Tuning a minibinder against a GIY-YIG nuclease family protein

The starting design is a 76-residue helical minibinder that lays its second and third helices against a helix of its target, a GIY-YIG nuclease family protein from Hyphomicrobiales. Every structure and outcome here is computed, and none rests on a binding measurement.

Target sequence: MDWSEFTAVADMKVTGDGNGIHVSITDVVSAQLTETVYVWLDGSGNALRIGTSKPKVSKRLLQYNRYINKALAGLGGGTPLWEANAWLDLVREQTLTAVVHQPPEIATVAGMVRPHLDIERLLIQQLNPRLNRSRR

Starting binder: LDFFYEMLKGRDEDLVELYEEIRAAFGSGDNDEAARARRRSLLNDLLSLMFALDDPVDIAAAIEIYYYFEEALRQQ

In silico complex, binder last:
Amino acid sequence: MDWSEFTAVADMKVTGDGNGIHVSITDVVSAQLTETVYVWLDGSGNALRIGTSKPKVSKRLLQYNRYINKALAGLGGGTPLWEANAWLDLVREQTLTAVVHQPPEIATVAGMVRPHLDIERLLIQQLNPRLNRSRR
Amino acid sequence: LDFFYEMLKGRDEDLVELYEEIRAAFGSGDNDEAARARRRSLLNDLLSLMFALDDPVDIAAAIEIYYYFEEALRQQ
Repeated sequence: MDWSEFTAVADMKVTGDGNGIHVSITDVVSAQLTETVYVWLDGSGNALRIGTSKPKVSKRLLQYNRYINKALAGLGGGTPLWEANAWLDLVREQTLTAVVHQPPEIATVAGMVRPHLDIERLLIQQLNPRLNRSRR
Repeated sequence: LDFFYEMLKGRDEDLVELYEEIRAAFGSGDNDEAARARRRSLLNDLLSLMFALDDPVDIAAAIEIYYYFEEALRQQ
């Protein structure tokens, strides 16, 4: 995979006690980008999860802290426990990297649009990321 | 339900949700290492969220919540 149009913006690491995850912003400029596609990469550059964010991508990426750790604590939420455990297992082995792309606007009959949603859909179809499969 | 609940009406959804988790974690009767680690983790999440908020009212609310619960954590 060629990620040259994407910029690293965050990492995900295991917490100090080994039983949670923590997402930190690593590039404050890219973190402000809106209408983006982001990809969580493993240490080999394989896509683990593809998503979008209409507001600042940092807002979306920081939600991973809350939703994953809530599921790991047995408190439910939108993230299934098997997925939260998969994230935890991955970060126990390696640091994960989020990369972000803000596509250029294109003209449509309804005006200018950034096609971030279409890009997300196409990349999921092309790469079939491990942590997107259960959400189809 | 208290001062923060009224202050947070209509505020940033991530901030409101995080406050509710913080309040629940500090209101639990649990006193073990896992409970203290979760409280610390949630306060770290709030600190991170502060830098992603845009509205000064939301930022001020996040700071007030952080100071209140950081003091509560110190007293445990």

The interface is largely electrostatic. The binder's Asp12, Asp14, Glu17 and Glu21, in and just before helix 2, face the target's Lys59 and Arg66, while its Asp54 pairs with target Lys56. Along helix 3, binder Arg38, Asp45, Ser48 and Ala52 rest against target Leu75, Asn65, Leu62 and Lys59, respectively. Each variant is built on and compared with the current lead, initially this design.

1. D12W/R38H/S41M changes the binder's Asp12, paired with target Lys59, along with Arg38, which lies on target Leu75, and Ser41, which grazes target Asn69. The variant is predicted to bind far more weakly and has no reliable placement on the target. Losing the loop's salt bridge may contribute, though the substitutions cannot be separated.

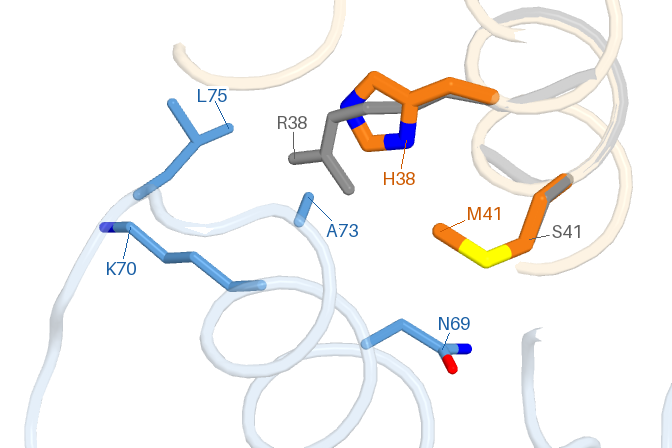
R38H and S41M are overlaid on the earlier pose near target Asn69, Lys70, Ala73 and Leu75, with old side chains gray, new ones orange and target residues blue. The close-ups each come from a single predicted structure, whose polar contacts are dashed; only those that persist from model to model count as bonds in the text.

2. E17D/L49P/D54N alters binder Glu17, which bonds to target Arg66 and Tyr67, Leu49, which brushes target Lys59 and Leu62, and Asp54, the partner of target Lys56. It underperforms badly in silico, leaving no trustworthy pose. Proline probably distorts helix 3, and asparagine cannot supply the charge for a salt bridge.

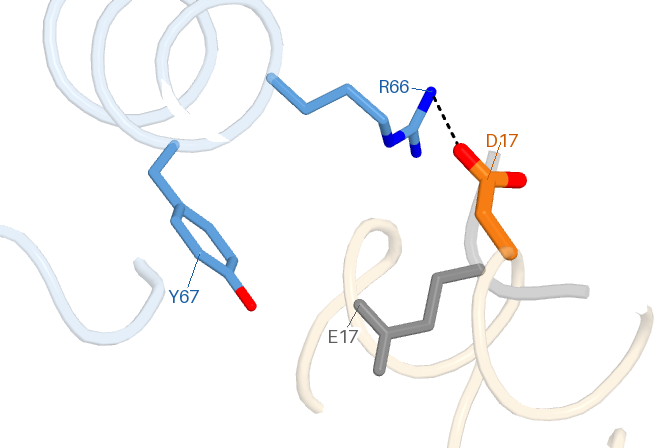
The binder's E17D substitution is shown with target Arg66 and Tyr67.

3. In E17T/D45E/L53Q, the binder's Glu17, paired with target Arg66, changes alongside Asp45, which rests on target Asn65, and Leu53, at the fringe of target Lys56 and Lys59. The modelled interaction gets much weaker, and the docking becomes uncertain. Threonine is a plausible cause, being short, neutral and a poor helix former.

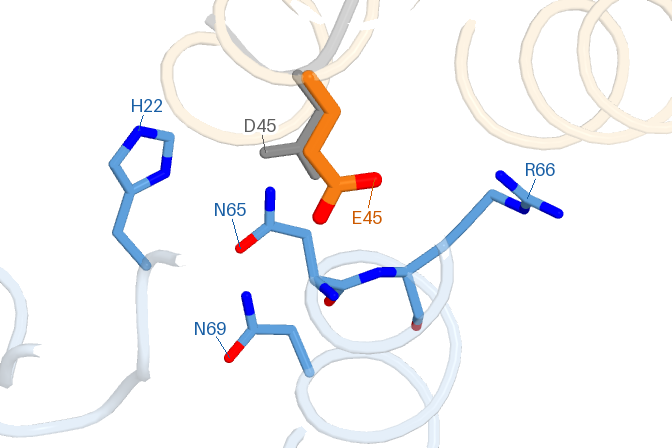
D45E is superimposed on the earlier pose beside target His22, Asn65, Arg66 and Asn69.

4. D12E/R38Y/L49F lengthens the binder acid that meets target Lys59 and puts aromatic rings in place of Arg38, on target Leu75, and Leu49, lightly touching target Lys59 and Leu62. The result is far inferior by the score. With no dependable pose, the contacts cannot say which substitution is responsible.

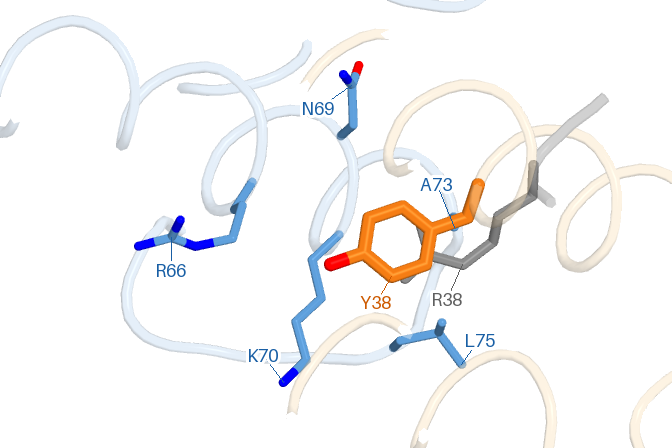
R38Y appears with target Arg66, Asn69, Lys70, Ala73 and Leu75.

5. D12Q/E21D/R38E acts on the binder residues that form salt bridges with target Lys59 and Arg66 and lean on target Leu75. It is predicted to diminish binding sharply, and no clear binding mode emerges. Glutamine gives up a charge pair, which may account for part of the loss.

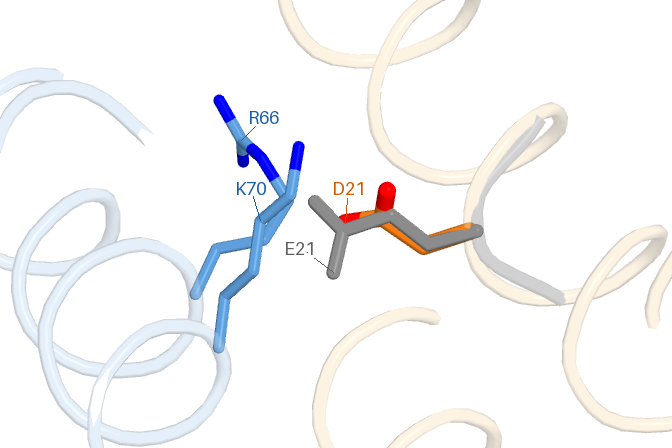
E21D is laid onto the earlier pose next to target Arg66 and Lys70.

6. D14K/E21K/R38E reverses three binder charges. Asp14 engages target Lys59, Gln63 and Arg66, Glu21 shares that arginine, and Arg38 touches target Leu75. Predicted binding is far weaker, with no credible pose. The likely trouble is repulsion, since both new lysines would face a positively charged surface.

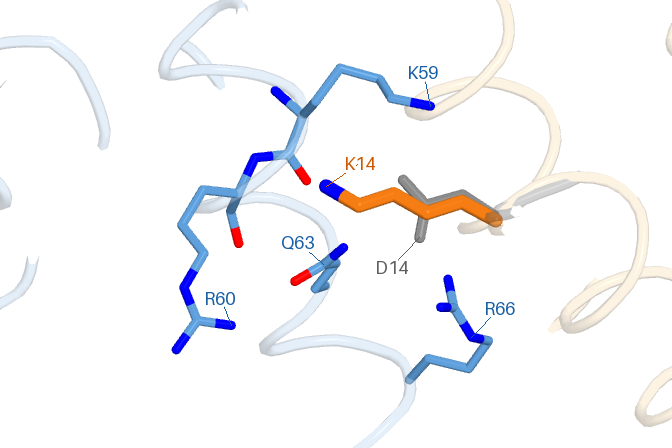
D14K is overlaid on the earlier pose among target Lys59, Arg60, Gln63 and Arg66.

7. D14N/A37K/D45Q neutralizes binder Asp14, which bridges target Lys59 and Arg66, and Asp45, on target Asn65. It also replaces Ala37, which just reaches target Asp17. The variant underperforms by a wide margin in silico and cannot be placed with confidence. All three substitutions make the binder more positive, which probably suits this basic helix poorly.

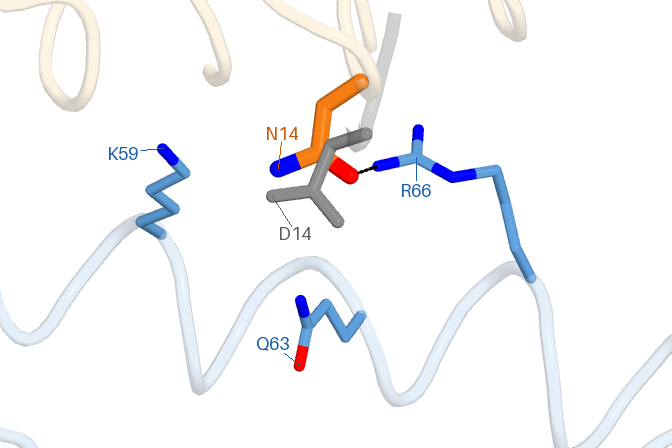
D14N is shown with target Lys59, Gln63 and Arg66.

8. L18W/E21D/S48Y changes binder Leu18 and Glu21, both against target Arg66, and Ser48, against target Leu62. The modelled interaction gets weaker. Trp18 still lies on the arginine, Asp21 pairs with both it and target Lys70, and Tyr48 adds target His22, but binder Asp14 loses its bridge to Arg66. The large rings may fit awkwardly enough to outweigh the new contacts.

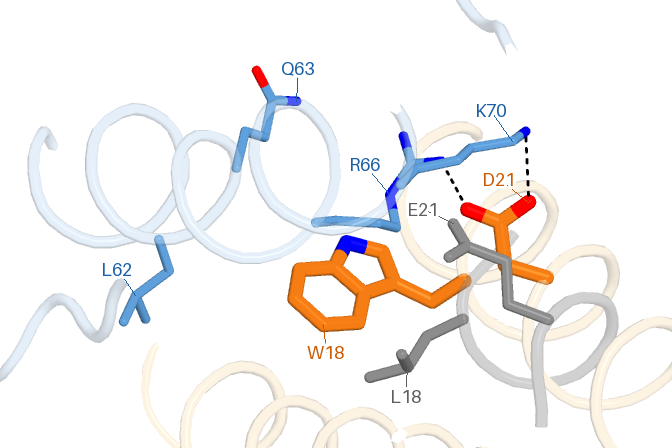
E21D and L18W appear beside target Leu62, Gln63, Arg66 and Lys70.

9. Y5E/A34K/A52V replaces binder Tyr5 and Ala34, neither in lasting contact with the target, and Ala52, which sits on target Lys59. The variant is predicted to bind more tightly, and all three substitutions pass into the current lead. Val52 nestles against target Ser58, Lys59 and Leu62, and its backbone hydrogen-bonds to target Lys56. Binder Glu5 makes no steady contact and Lys34 only skims target Ala73, so the valine's fuller packing is a plausible, though unisolated, explanation.

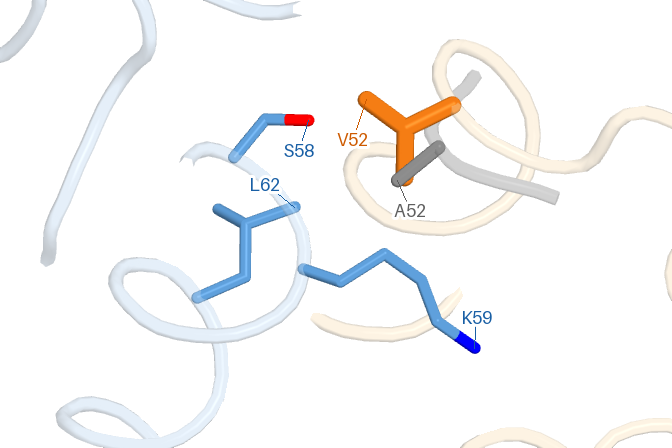
A52V is shown against target Ser58, Lys59 and Leu62.

10. R38E/D45R/D54A changes binder Arg38, on target Leu75, Asp45, now hydrogen-bonded to target Asn65, and Asp54, paired with target Lys56. It is far inferior by the score, and its pose is unresolved. Alanine forfeits a salt bridge, and an arginine at position 45 might be repelled by target Arg66.

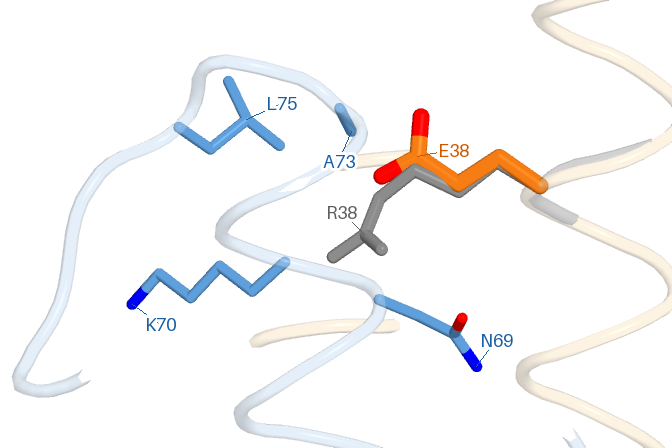
R38E is superimposed on the earlier pose near target Asn69, Lys70, Ala73 and Leu75.

11. L1M/S41R/V52A alters the binder's noncontacting Leu1, its Ser41 at the edge of target Asn69, and its Val52, seated on target Ser58, Lys59 and Leu62. This is predicted to diminish binding. Arg41 reaches target Thr15 and forms a salt bridge with target Asp17, while Ala52 keeps the backbone hydrogen bond but packs against Lys59 alone. The lost packing seems to cost more than the arginine returns here.

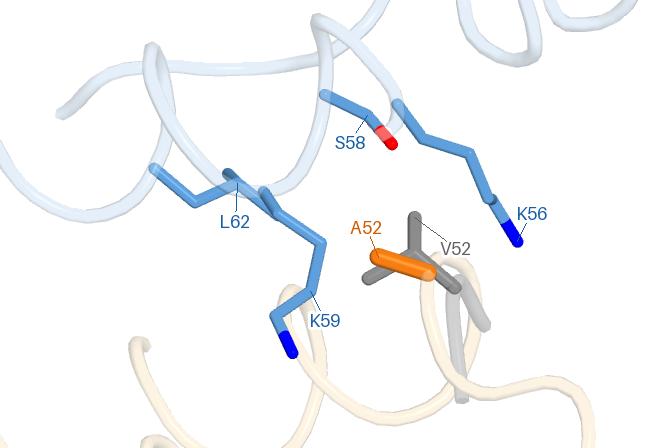
V52A appears with target Lys56, Ser58, Lys59 and Leu62.

12. E21D/R38Y/S48Q replaces binder residues that touch target Arg66, Leu75 and Leu62, respectively. Predicted binding is about the same, so the current lead stays. Asp21 trades Arg66 for target Lys70, Tyr38 spreads over target Lys70, Ala73 and Leu75, and Gln48 hydrogen-bonds to the backbone of target Val23. These gains may be offset by the looser hold on Arg66.

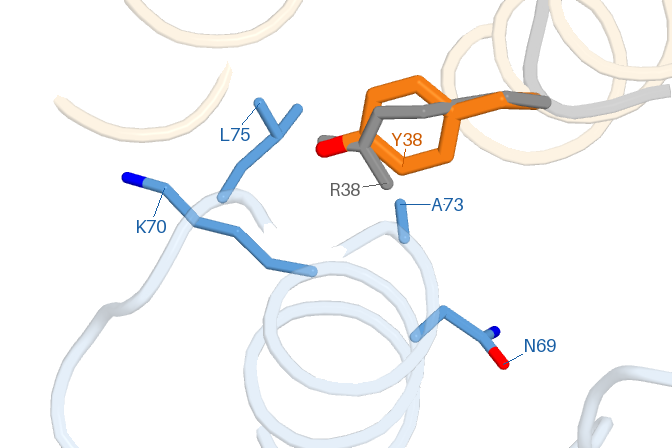
R38Y is shown beside target Asn69, Lys70, Ala73 and Leu75.

13. L18A/R38Y/S41R trims binder Leu18, which lies on target Arg66, and replaces Arg38 and Ser41, next to target Leu75 and Asn69. In silico it is roughly level with the current lead and is not kept. Tyr38 covers target Asn69, Lys70, Ala73 and Leu75, and Arg41 lies along target Thr15, Gly20 and Asn69 while pairing with Asp17. Ala18 scarcely reaches Arg66, and binder Glu21 switches to Lys70 as binder Asp45 picks up the arginine. Losing the leucine's support may cancel the added packing.

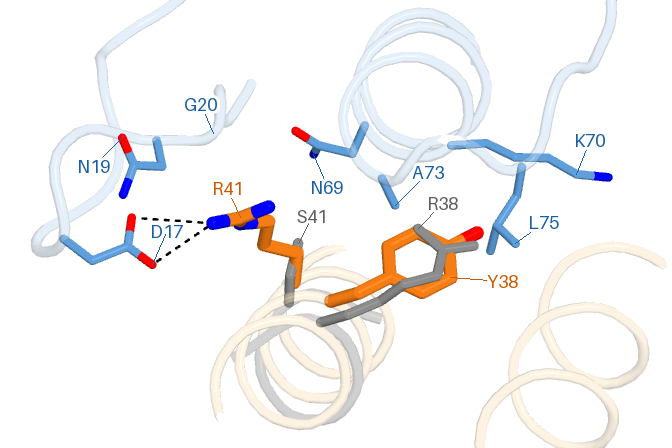
R38Y and S41R appear with target Asp17, Gly20, Asn69, Lys70, Ala73 and Leu75.

14. D14E/E17F/A37L changes binder Asp14, bonded to target Lys59, Gln63 and Arg66, binder Glu17, bonded to target Arg66 and Tyr67, and Ala37, which grazes target Asp17. The modelled interaction gets far weaker, with no convincing placement. Phenylalanine removes one acid and glutamate lengthens another, probably upsetting the charge network around Arg66.

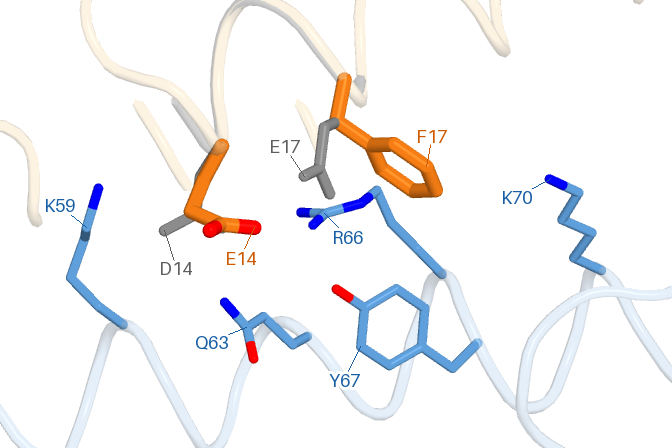
D14E and E17F are laid onto the earlier pose with target Lys59, Gln63, Arg66, Tyr67 and Lys70.

15. L18Y/R38Q/D54E substitutes the binder residues that pack against target Arg66 and Leu75 and pair with target Lys56. It is predicted to bind much more weakly. The pose is too uncertain to explain why, although an aromatic ring at position 18 also accompanies the loss in variant 8, hinting at limited room.

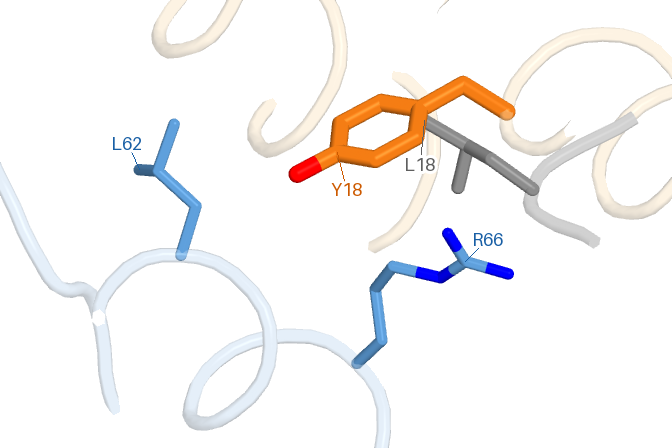
L18Y is shown next to target Leu62 and Arg66.

16. E21D/R38Y/S41R changes binder Glu21, paired with target Arg66, Arg38, on target Leu75, and Ser41, just touching target Asn69. It is predicted to boost binding greatly and becomes the current lead. Asp21 bridges target Arg66 and Lys70, although binder Asp14 lets go of that arginine. Tyr38 lies across target Asn69, Lys70, Ala73 and Leu75, and Arg41 runs along target Thr15, Gly20 and Asn69 to pair with Asp17. Variants 12 and 13 each carry two of these substitutions without a gain, so the benefit may require all three, or the retention of binder Leu18 and Ser48 in place of the alanine and glutamine tried there.

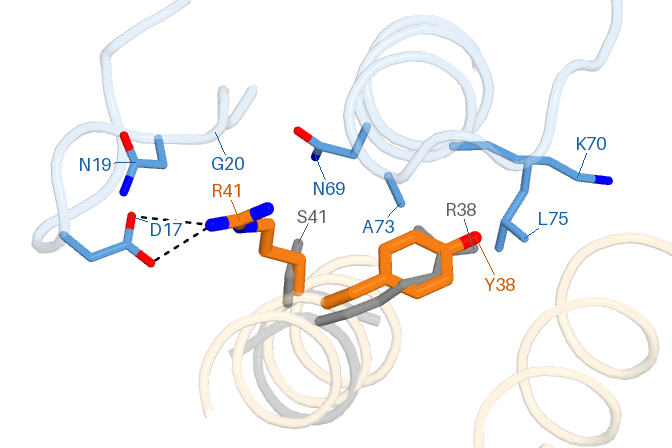
R38Y and S41R are shown among target Asp17, Gly20, Asn69, Lys70, Ala73 and Leu75.

17. E17L/D21E/L49Q replaces binder Glu17, paired with target Arg66, Asp21, which spans target Arg66 and Lys70, and Leu49, which skims target Leu62. The variant underperforms in silico. Leu17 hardly meets the arginine, Glu21 holds only Lys70, and Gln49 remains peripheral. Binder Asp14 regains Arg66, but Val52 loses its backbone bond to target Lys56. Poorer charge pairing around the arginine is a likely contributor.

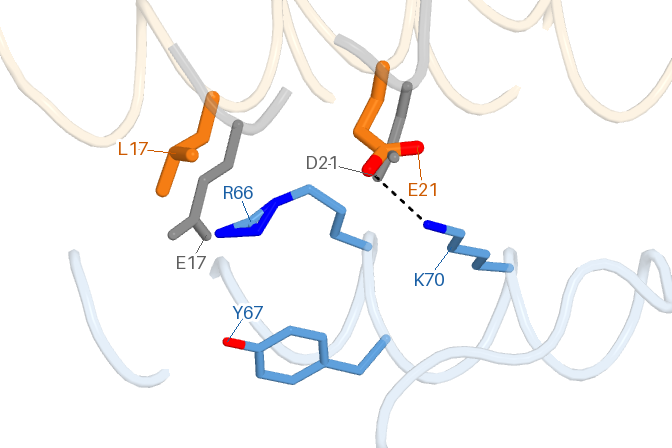
D21E and E17L appear with target Arg66, Tyr67 and Lys70.

18. L1M/D45G/S48E alters binder Leu1, which has no stable target contact, Asp45, on target Asn65, and Ser48, on target Leu62. It is superior by the score, and all three substitutions join the current lead. Glu48 keeps the Leu62 contact while packing against and hydrogen-bonding to His22 and Ser24 on a target strand. Gly45 only brushes target His22 and Asn65, and Met1 stays unengaged. The glutamate's reach may help, perhaps with glycine clearing room and removing a neighbouring negative charge, but neither is tested alone.

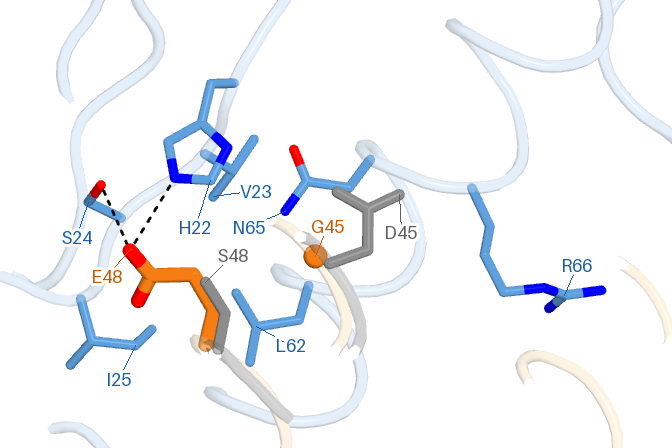
S48E and D45G are shown with target His22, Ser24, Leu62 and Asn65.

19. L18M/R41K/E48K changes binder Leu18, on target Arg66, Arg41, paired with target Asp17, and Glu48, bonded to target His22 and Ser24. The modelled interaction gets far weaker, and no reliable pose remains. Lysine cannot accept hydrogen bonds as glutamate does, and it lacks arginine's reach and flat guanidinium group, so both helix 3 sites probably suffer.

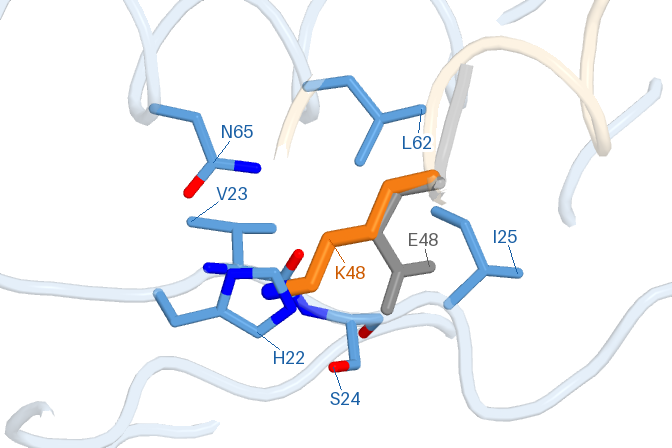
E48K is overlaid on the earlier pose beside target His22, Ser24, Leu62 and Asn65.

The best design overall is variant 18, which carries L1M/Y5E/E21D/A34K/R38Y/S41R/D45G/S48E/A52V. It is predicted to bind far more tightly than the starting design, and its interface is modelled with confidence.

Final binder: MDFFEEMLKGRDEDLVELYEDIRAAFGSGDNDEKARAYRRRLLNGLLELMFVLDDPVDIAAAIEIYYYFEEALRQQ

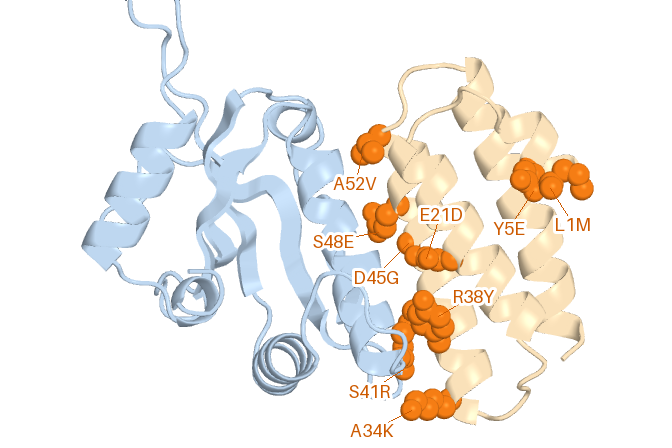
The final complex is shown with the target pale blue, the binder pale orange and the side chains that differ from the start as orange spheres.

Against this target, the predictions favor an acidic binder face opposite the basic helix. Binder Asp12 and Asp14 meet target Lys59, Glu17 meets target Arg66, and Asp54 meets target Lys56. At binder position 21, aspartate can span target Arg66 and Lys70, whereas glutamate pairs with one or the other. Leucine is the favored residue at position 18, where it supports the arginine.

Along helix 3, the predictions favor side chains that widen the footprint: tyrosine at 38 over target Lys70, Ala73 and Leu75, arginine at 41 reaching target Asp17, glutamate at 48 (accompanied by glycine at 45) for target His22 and Ser24, and valine at 52 against target Ser58 and Leu62. These are best treated as combinations, since Asp21, Tyr38 and Arg41 each also occur in variants with weaker predicted binding.

The predictions disfavor removing or reversing the acids that face the target's Lys56, Lys59 and Arg66, placing large rings at binder position 18, putting lysines at 41 and 48, and introducing proline into helix 3. Each of these cautions is inferred from substitutions made in groups.